The target is ribosome-binding factor A from Candidatus Terrybacteria.

Target sequence: MDRAKIKKKERLISLLAEIGGSFVRFEVDPNAMVTVTRTELSDDSRTVKFLVSIFPKNKEREILARLNKKNSVFKNYLKAKTRMKFLPSAFFDLDRSWEVELKIGSIKI

Starting antibody Fv (heavy chain H: and light chain L:, each numbered sequentially): VH: EVQLVQSGAEVKKPGASVKVSCKASGYTFTDDFMYWVRQAPGQGLEWIGEIYPDTGGTNFNEKFKSRATLTVDTSTSTAYLELSSLRSEDTAVYYCARDFEVSYWGQGTLVTVSS VL: DIQMTQSPSSLSASVGDRVTITCKASQNIYGFHAWFQQKPGKAPKGLIYSVSSLQSGVPSRFSGSGSGTDFTLTISSLQPEDFATYYCQQEIRIPATFGQGTKVEIK

Folding the sequences together gives this model.
Amino acid sequence: MDRAKIKKKERLISLLAEIGGSFVRFEVDPNAMVTVTRTELSDDSRTVKFLVSIFPKNKEREILARLNKKNSVFKNYLKAKTRMKFLPSAFFDLDRSWEVELKIGSIKI
Amino acid sequence: EVQLVQSGAEVKKPGASVKVSCKASGYTFTDDFMYWVRQAPGQGLEWIGEIYPDTGGTNFNEKFKSRATLTVDTSTSTAYLELSSLRSEDTAVYYCARDFEVSYWGQGTLVTVSS
Amino acid sequence: DIQMTQSPSSLSASVGDRVTITCKASQNIYGFHAWFQQKPGKAPKGLIYSVSSLQSGVPSRFSGSGSGTDFTLTISSLQPEDFATYYCQQEIRIPATFGQGTKVEIK
């Protein structure tokens, strides 16, 4: 029962990651590269969080701002790509996993 | 309430430059892109470019890239469009606009280029 | 650049008529589509964003539909204040581009 719910949620996260990855390629700035690196789905499945890597670094704030303004386009894109009844709202944020790795390296075990 | 208030009409000669201002109020100016669009008399709408006020980052329609400059002054919440080497075909109403999804436009600035 | 072509360029209609305006993009724009209304001497006003989402304060007689390259604005029952020029727009690529406009006139 709990394992079945976990597997269903994992499949949904995988689907959303694939679709989110395709979606961020529509970024209009030709000098920017956006990549979805992790995808998190809220416990109630109403919100999906896409963690992204943005290059170059000096475009991070403006591209995040643009991505987070396009939730209605994302929902239409998701609807066109799937048959989901309930379409989660998207939220985009920077993947800061490299900052965690840097902190671990600095401490030294 | 969101407002975009533009500077007044301008008359210029060919070869001159014009600088149009757009003062924003009612929202956090640095949070959203500002777009510039023009409309020649009796014609449709033409996108000029965009600026993100927080970073000053810009993107342009290639048609205007060599002659257009977009800047902001975050201390006054004002965006500026400067267009140089003016020609008669640059005669148009110039608009600033915030985030098309929310659809706030300035009132427009008529720039007339005539000899 | 992505070309946006509207049909018709102008139309005459009476109050109460159902009005349909079409917009065709030169390539797939994946729902990055909007509709604007403009009255003489005024700035454009957003009507519909993301294909079918009504802007705040826009009457429910306005609706948008479409996908891919083909988009439609419908006014279910034309009102006196709806006589204006209508523009479609894409925002998937720089430069953002607009249709040439459709003027809706009183018959």

All structures and effects here come from comparing computed models, not from measurement.

The first variant models H:Asp31→Pro in CDR-H1, and it appears to leave predicted binding unaffected. Aspartate only grazes target Ala65, and proline grazes Ala65 and Lys69, so this side chain probably contributes little. L:Ser50 loses its hydrogen bond to target Ser72 at no evident cost. The starting design remains the current lead.

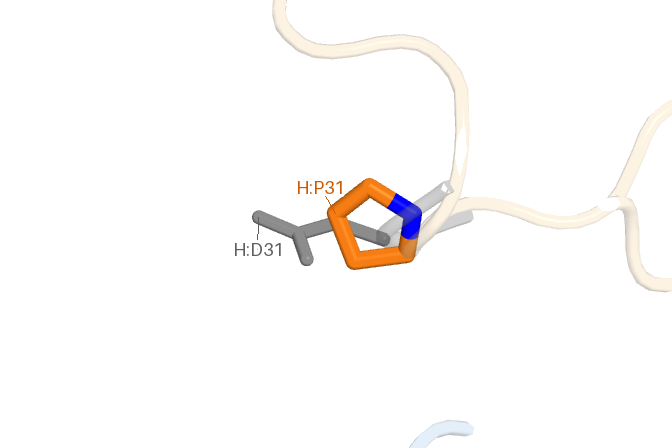
H:Asp31→Pro is shown with the old side chain gray and the new one orange; target residues, blue in close-ups, are too distant to be drawn here. These views use one predicted model apiece and draw its polar contacts as dashes; some don't hold up in repeat predictions, and the text doesn't count them.

When it comes to H:Gly57→His with L:Gly31→Met, predicted binding gets far worse. The glycines lightly touch target Glu62 and Val73, respectively, and the variant cannot be placed reliably on the target. A new side chain may crowd the interface or strain its loop, but the pair does not reveal which. Neither is kept.

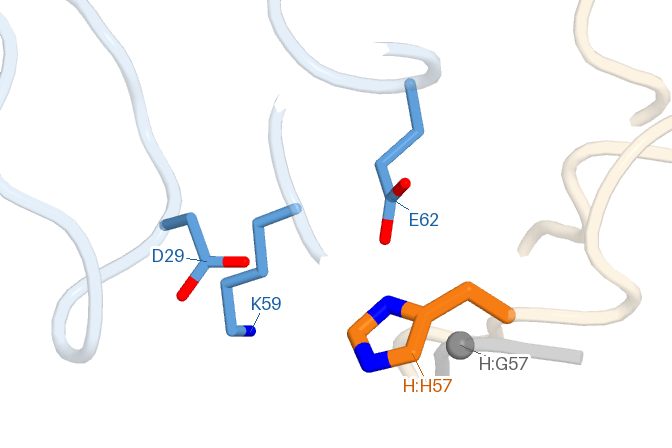
H:Gly57→His is shown with target Asp29, Lys59 and Glu62.

With H:Thr55→Trp and H:Asp99→Glu in place, predicted binding falls sharply. In the current lead, the threonine hydrogen-bonds to target Glu62 and the aspartate forms a salt bridge with target Lys69. The variant yields no dependable complex and is dropped. The bulky indole or the longer acid might disturb the fit.

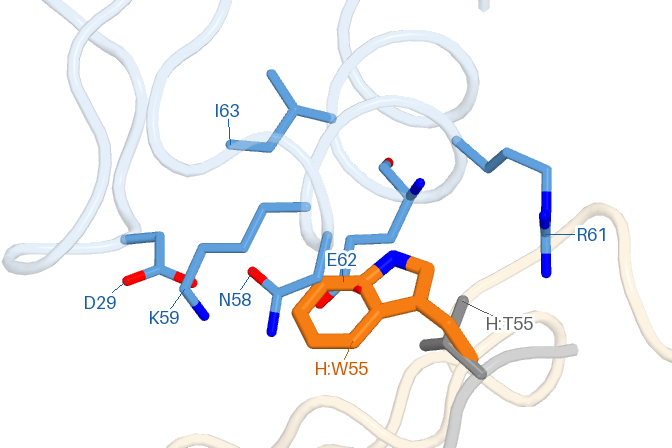
H:Thr55→Trp is overlaid on the earlier pose, with target Asp29, Asn58, Lys59, Arg61, Glu62 and Ile63.

Modeled next is L:Gly31→Phe in CDR-L1, and it appears to enhance predicted binding. Glycine hardly reaches target Val73, whereas the ring lies against Asn76, Tyr77 and Ala80 on a target helix. Burying that surface is the likely benefit. Elsewhere, H:Thr55 gains contact with target Arg61, and L:Ser50 loses a hydrogen bond to target Ser72. This variant becomes the current lead.

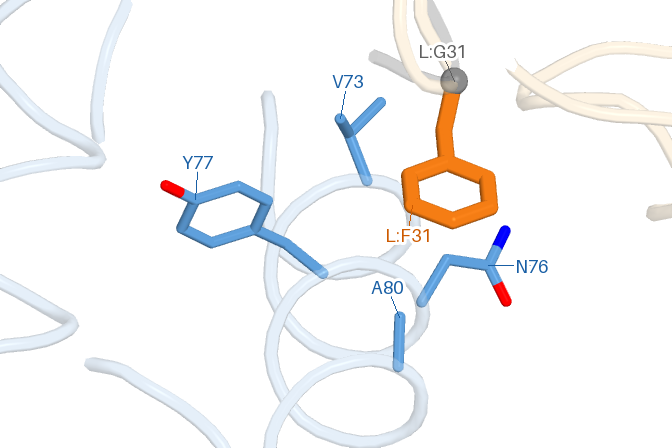
L:Gly31→Phe is shown with target Val73, Asn76, Tyr77 and Ala80.

As for H:Gly57→Lys, predicted binding gets much worse, and the lead stands. Although the glycine sits beside target Glu62, a plausible partner for lysine, no trustworthy pose emerges. This CDR-H2 position may need glycine's small size or backbone freedom, which would also fit the earlier histidine variant.

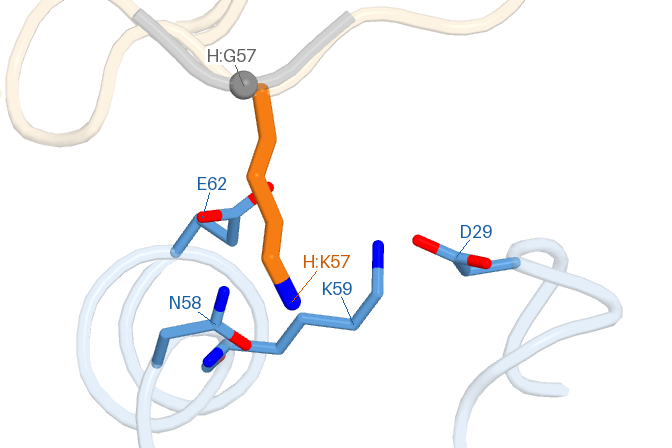
H:Gly57→Lys is overlaid on the earlier pose, with target Asp29, Asn58, Lys59 and Glu62.

With L:Phe32→Leu in CDR-L1, predicted binding falls steeply. Leucine still meets target Phe26 and Val73 and adds Lys70, but L:Ser50 loses hydrogen bonds to target Asn76 and the Ser72 backbone. A flat aromatic ring may fill this hydrophobic patch and position neighboring loops better than a branched side chain. Phenylalanine stays.

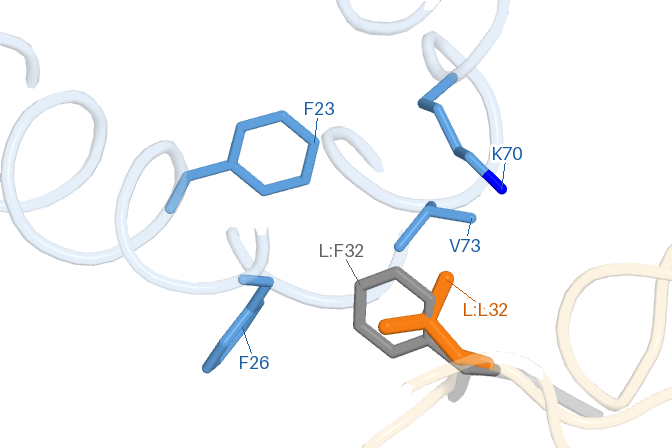
L:Phe32→Leu is shown with target Phe23, Phe26, Lys70 and Val73.

The mutation modeled here is H:Asp32→Ser, and predicted binding seems unchanged. The salt bridge to target Lys69 becomes a hydrogen bond, while H:Asp99 picks up a salt bridge to that lysine, perhaps compensating. L:Glu91 loses its pairing with target Lys70. The mutation is not carried forward.

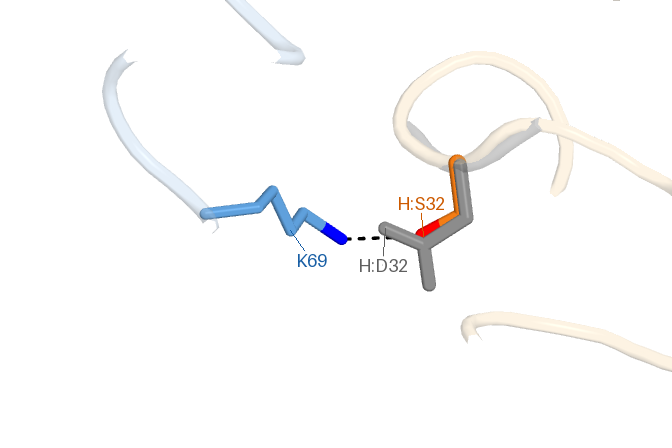
H:Asp32→Ser is shown with target Lys69.

For H:Thr55→Ile together with L:Ser50→Ile, predicted binding gets far worse. The threonine hydrogen-bonds to target Glu62, and the serine to target Asn76 and the backbone of Ser72 and Val73. Isoleucine has no hydroxyl and may be too large so close to a helix. With no reliable structure for the pair, the cause stays uncertain, and both are discarded.

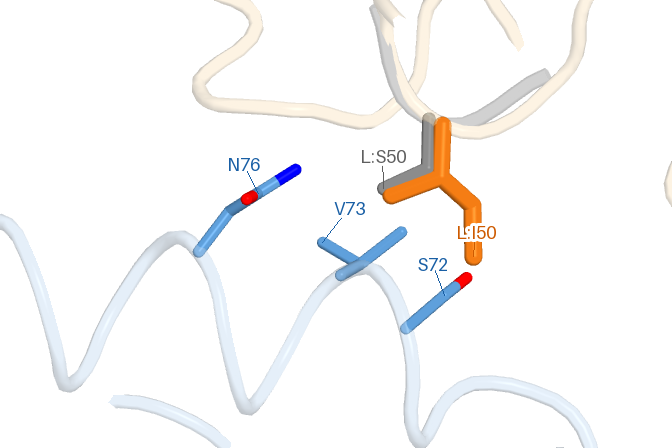
L:Ser50→Ile is overlaid on the earlier pose, with target Ser72, Val73 and Asn76.

With L:Ile94→Leu in CDR-L3, predicted binding falls. Both isomers rest against target Val28, so the contacts do not explain the difference. The current lead keeps isoleucine.

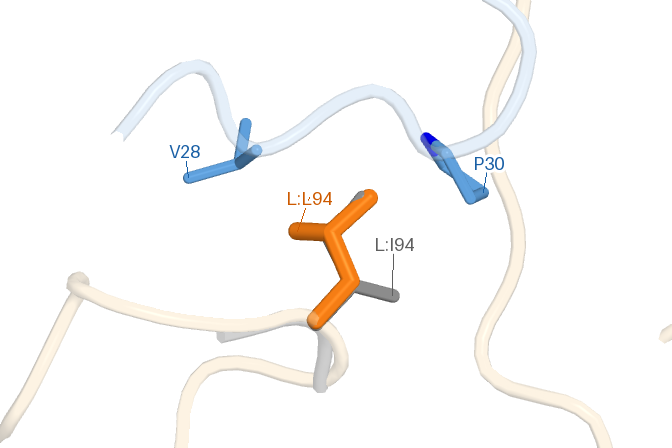
L:Ile94→Leu is shown with target Val28 and Pro30.

This variant models L:Phe32→Gly, which appears to impair predicted binding severely. Removing the ring gives up the packing against target Phe26 and Val73 and probably leaves a cavity. The hydrogen bonds of L:Ser50 rearrange, and the salt bridge from L:Glu91 to target Lys70 disappears. The lead is unchanged.

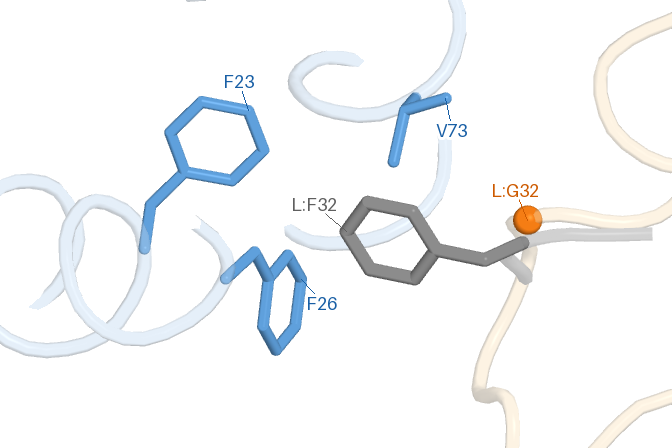
L:Phe32→Gly is shown with target Phe23, Phe26 and Val73.

When it comes to H:Tyr52→Val in CDR-H2, predicted binding gets much worse. Tyrosine lies across target Glu62 and Ala65, while the valine variant has no well-defined placement and is set aside. A short, branched side chain presumably cannot span the distance to this helix.

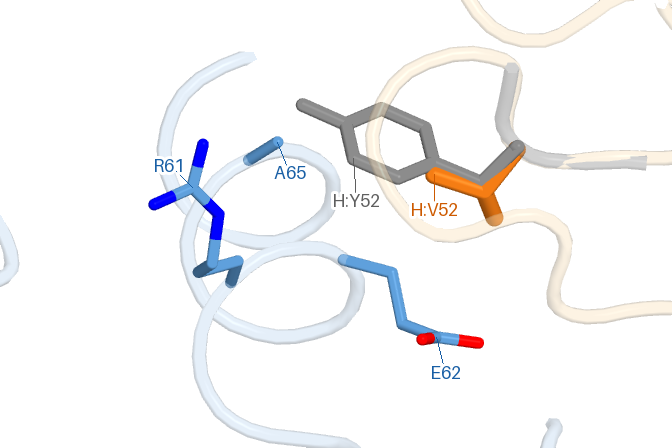
H:Tyr52→Val is overlaid on the earlier pose, with target Arg61, Glu62 and Ala65.

With L:Phe31→Ser in place, predicted binding falls. Serine hydrogen-bonds to the backbone of target Val73 and still touches Asn76, but no longer covers Tyr77 or Ala80. Broad nonpolar coverage seems worth more here than the added hydrogen bond, and phenylalanine is retained.

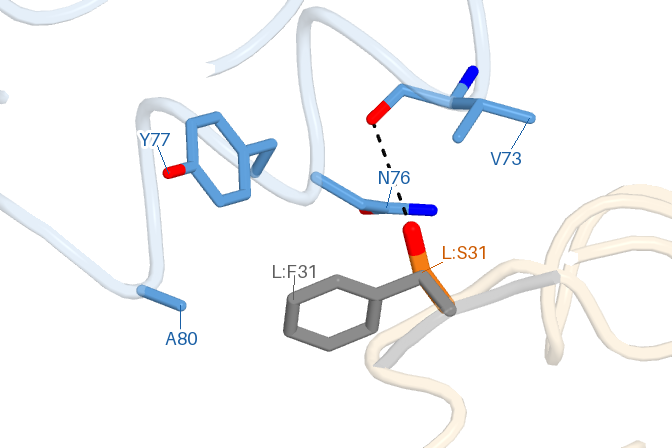
L:Phe31→Ser is shown with target Val73, Asn76, Tyr77 and Ala80.

Modeled together, L:Ser52→Asn and L:Ile94→Trp appear to enhance predicted binding. Asparagine hydrogen-bonds to target Asn76, which serine only brushes. Tryptophan keeps the contact with target Val28 and spreads along the loop to Asp29 and Pro30. Either mutation or both could supply the gain, which comes even though H:Thr55 loses its hydrogen bond to target Glu62. Both enter the current lead.

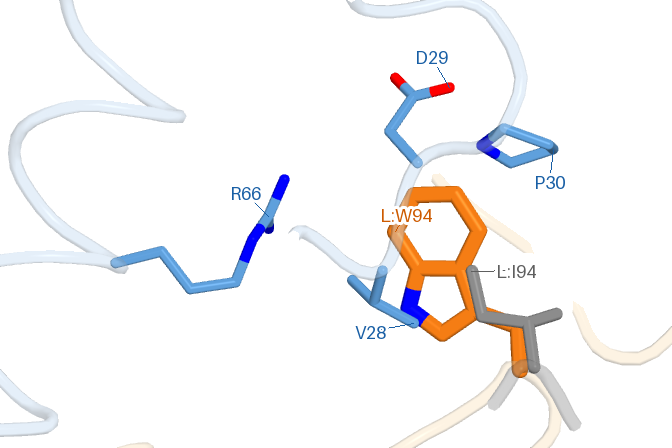
L:Ile94→Trp is shown with target Val28, Asp29, Pro30 and Arg66.

As for the framework mutation L:Tyr49→Glu, predicted binding stays about where it was. Glutamate preserves the contact with target Ser72 and adds a hydrogen bond to it, a gain perhaps offset by the cost of partly burying a charge. The lead keeps tyrosine.

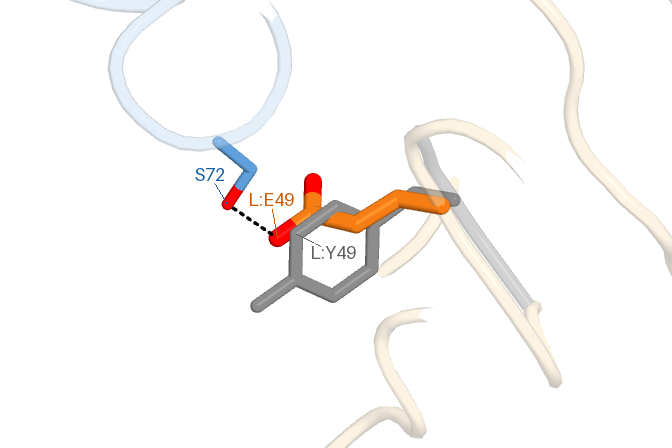
L:Tyr49→Glu is shown with target Ser72.

With L:Ala96→Phe in CDR-L3, predicted binding rises. Alanine makes no consistent contact, whereas phenylalanine reaches target Val28. It probably helps L:Trp94 shield that hydrophobic side chain from water. This variant becomes the current lead.

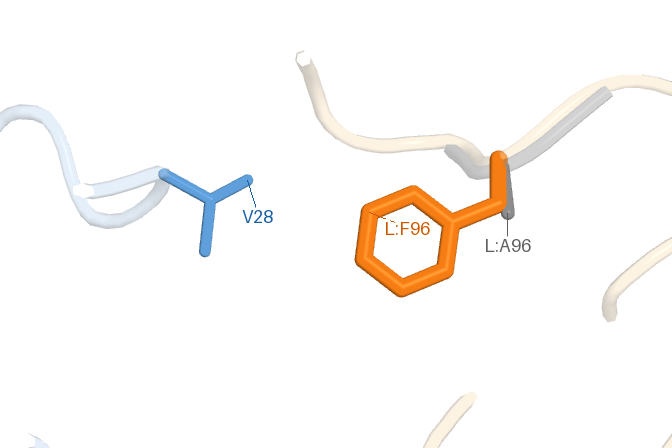
L:Ala96→Phe is shown with target Val28.

Here the model carries H:Tyr52→Thr, which appears to impair predicted binding greatly. Tyrosine covers target Arg61, Glu62 and Ala65, but threonine scarcely reaches Glu62. The antibody shifts, and L:Glu91 loses its salt bridge to target Lys70. As with valine, the result suggests that the ring helps seat the heavy chain. Tyrosine stays.

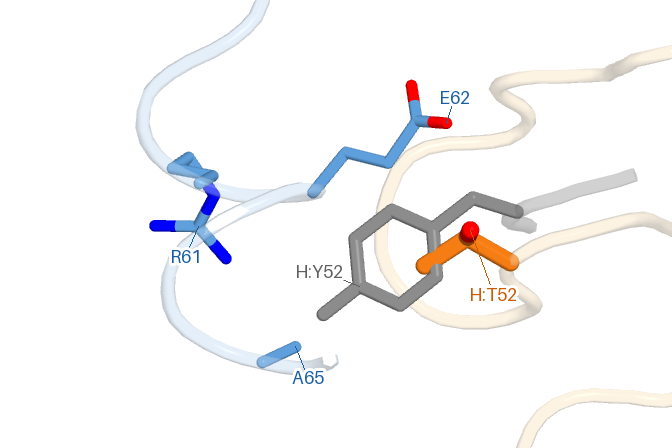
H:Tyr52→Thr is shown with target Arg61, Glu62 and Ala65.

For L:Tyr30→Arg with L:Arg93→Val, predicted binding gets far worse. In the lead, the tyrosine leans on target Phe26, and L:Arg93 hydrogen-bonds to the backbone of target Phe26 and Glu27. No credible complex is found for the variant. Losing those bonds or placing a charge beside Phe26 could be responsible, and neither mutation is kept.

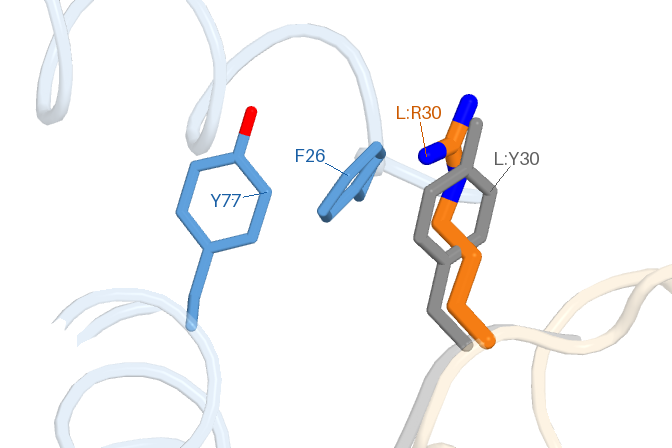
L:Tyr30→Arg is shown with target Phe26 and Tyr77.

With L:Tyr30→Thr and L:Ile92→Leu in place, predicted binding stays level. Threonine maintains the contact with target Phe26, and leucine settles against that ring where isoleucine only skims it. An aromatic at L:30 thus seems dispensable, at least alongside this leucine. The pair is not adopted.

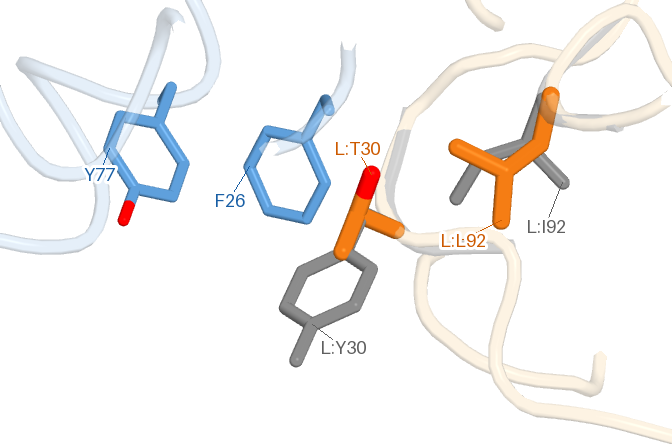
L:Tyr30→Thr and L:Ile92→Leu are shown with target Phe26 and Tyr77.

The best design overall carries L:Gly31→Phe, L:Ser52→Asn, L:Ile94→Trp and L:Ala96→Phe. It is predicted to bind far better than the start, and its interface is modeled with confidence.

Final sequence: VH: EVQLVQSGAEVKKPGASVKVSCKASGYTFTDDFMYWVRQAPGQGLEWIGEIYPDTGGTNFNEKFKSRATLTVDTSTSTAYLELSSLRSEDTAVYYCARDFEVSYWGQGTLVTVSS VL: DIQMTQSPSSLSASVGDRVTITCKASQNIYFFHAWFQQKPGKAPKGLIYSVNSLQSGVPSRFSGSGSGTDFTLTISSLQPEDFATYYCQQEIRWPFTFGQGTKVEIK

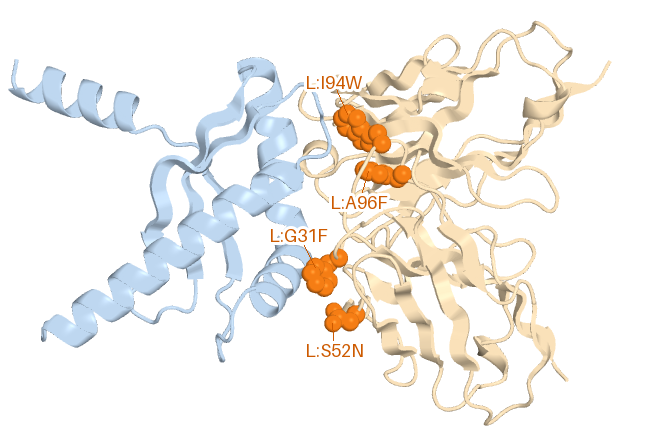
The final complex is shown with the target pale blue, the antibody pale orange and the mutated side chains as orange spheres.

Against this target, the predictions favor large aromatic side chains on the light chain. L:Phe31 covers target Asn76, Tyr77 and Ala80, L:Phe32 fits against target Phe26 and Val73, and L:Phe96 reaches target Val28. L:Trp94 on the target's Val28 to Pro30 loop and L:Asn52 at target Asn76 are favored as a pair. On the heavy chain, the models prefer the ring of H:Tyr52 against target Arg61, Glu62 and Ala65, and glycine at H:57.

Around these, acidic side chains meet the target's basic ones: H:Asp54 with Arg61, H:Glu50 with Arg66, H:Asp32 with Lys69 and L:Glu91 with Lys70, though serine serves about as well at H:32. H:31 and L:49 also tolerate the replacements tried.

The predictions argue against shrinking the rings at L:31, L:32 or H:52, putting lysine at H:57, or using leucine at L:94. They also lean toward keeping the small, polar L:Ser50 and the backbone-binding L:Arg93, although that evidence comes only from paired mutations.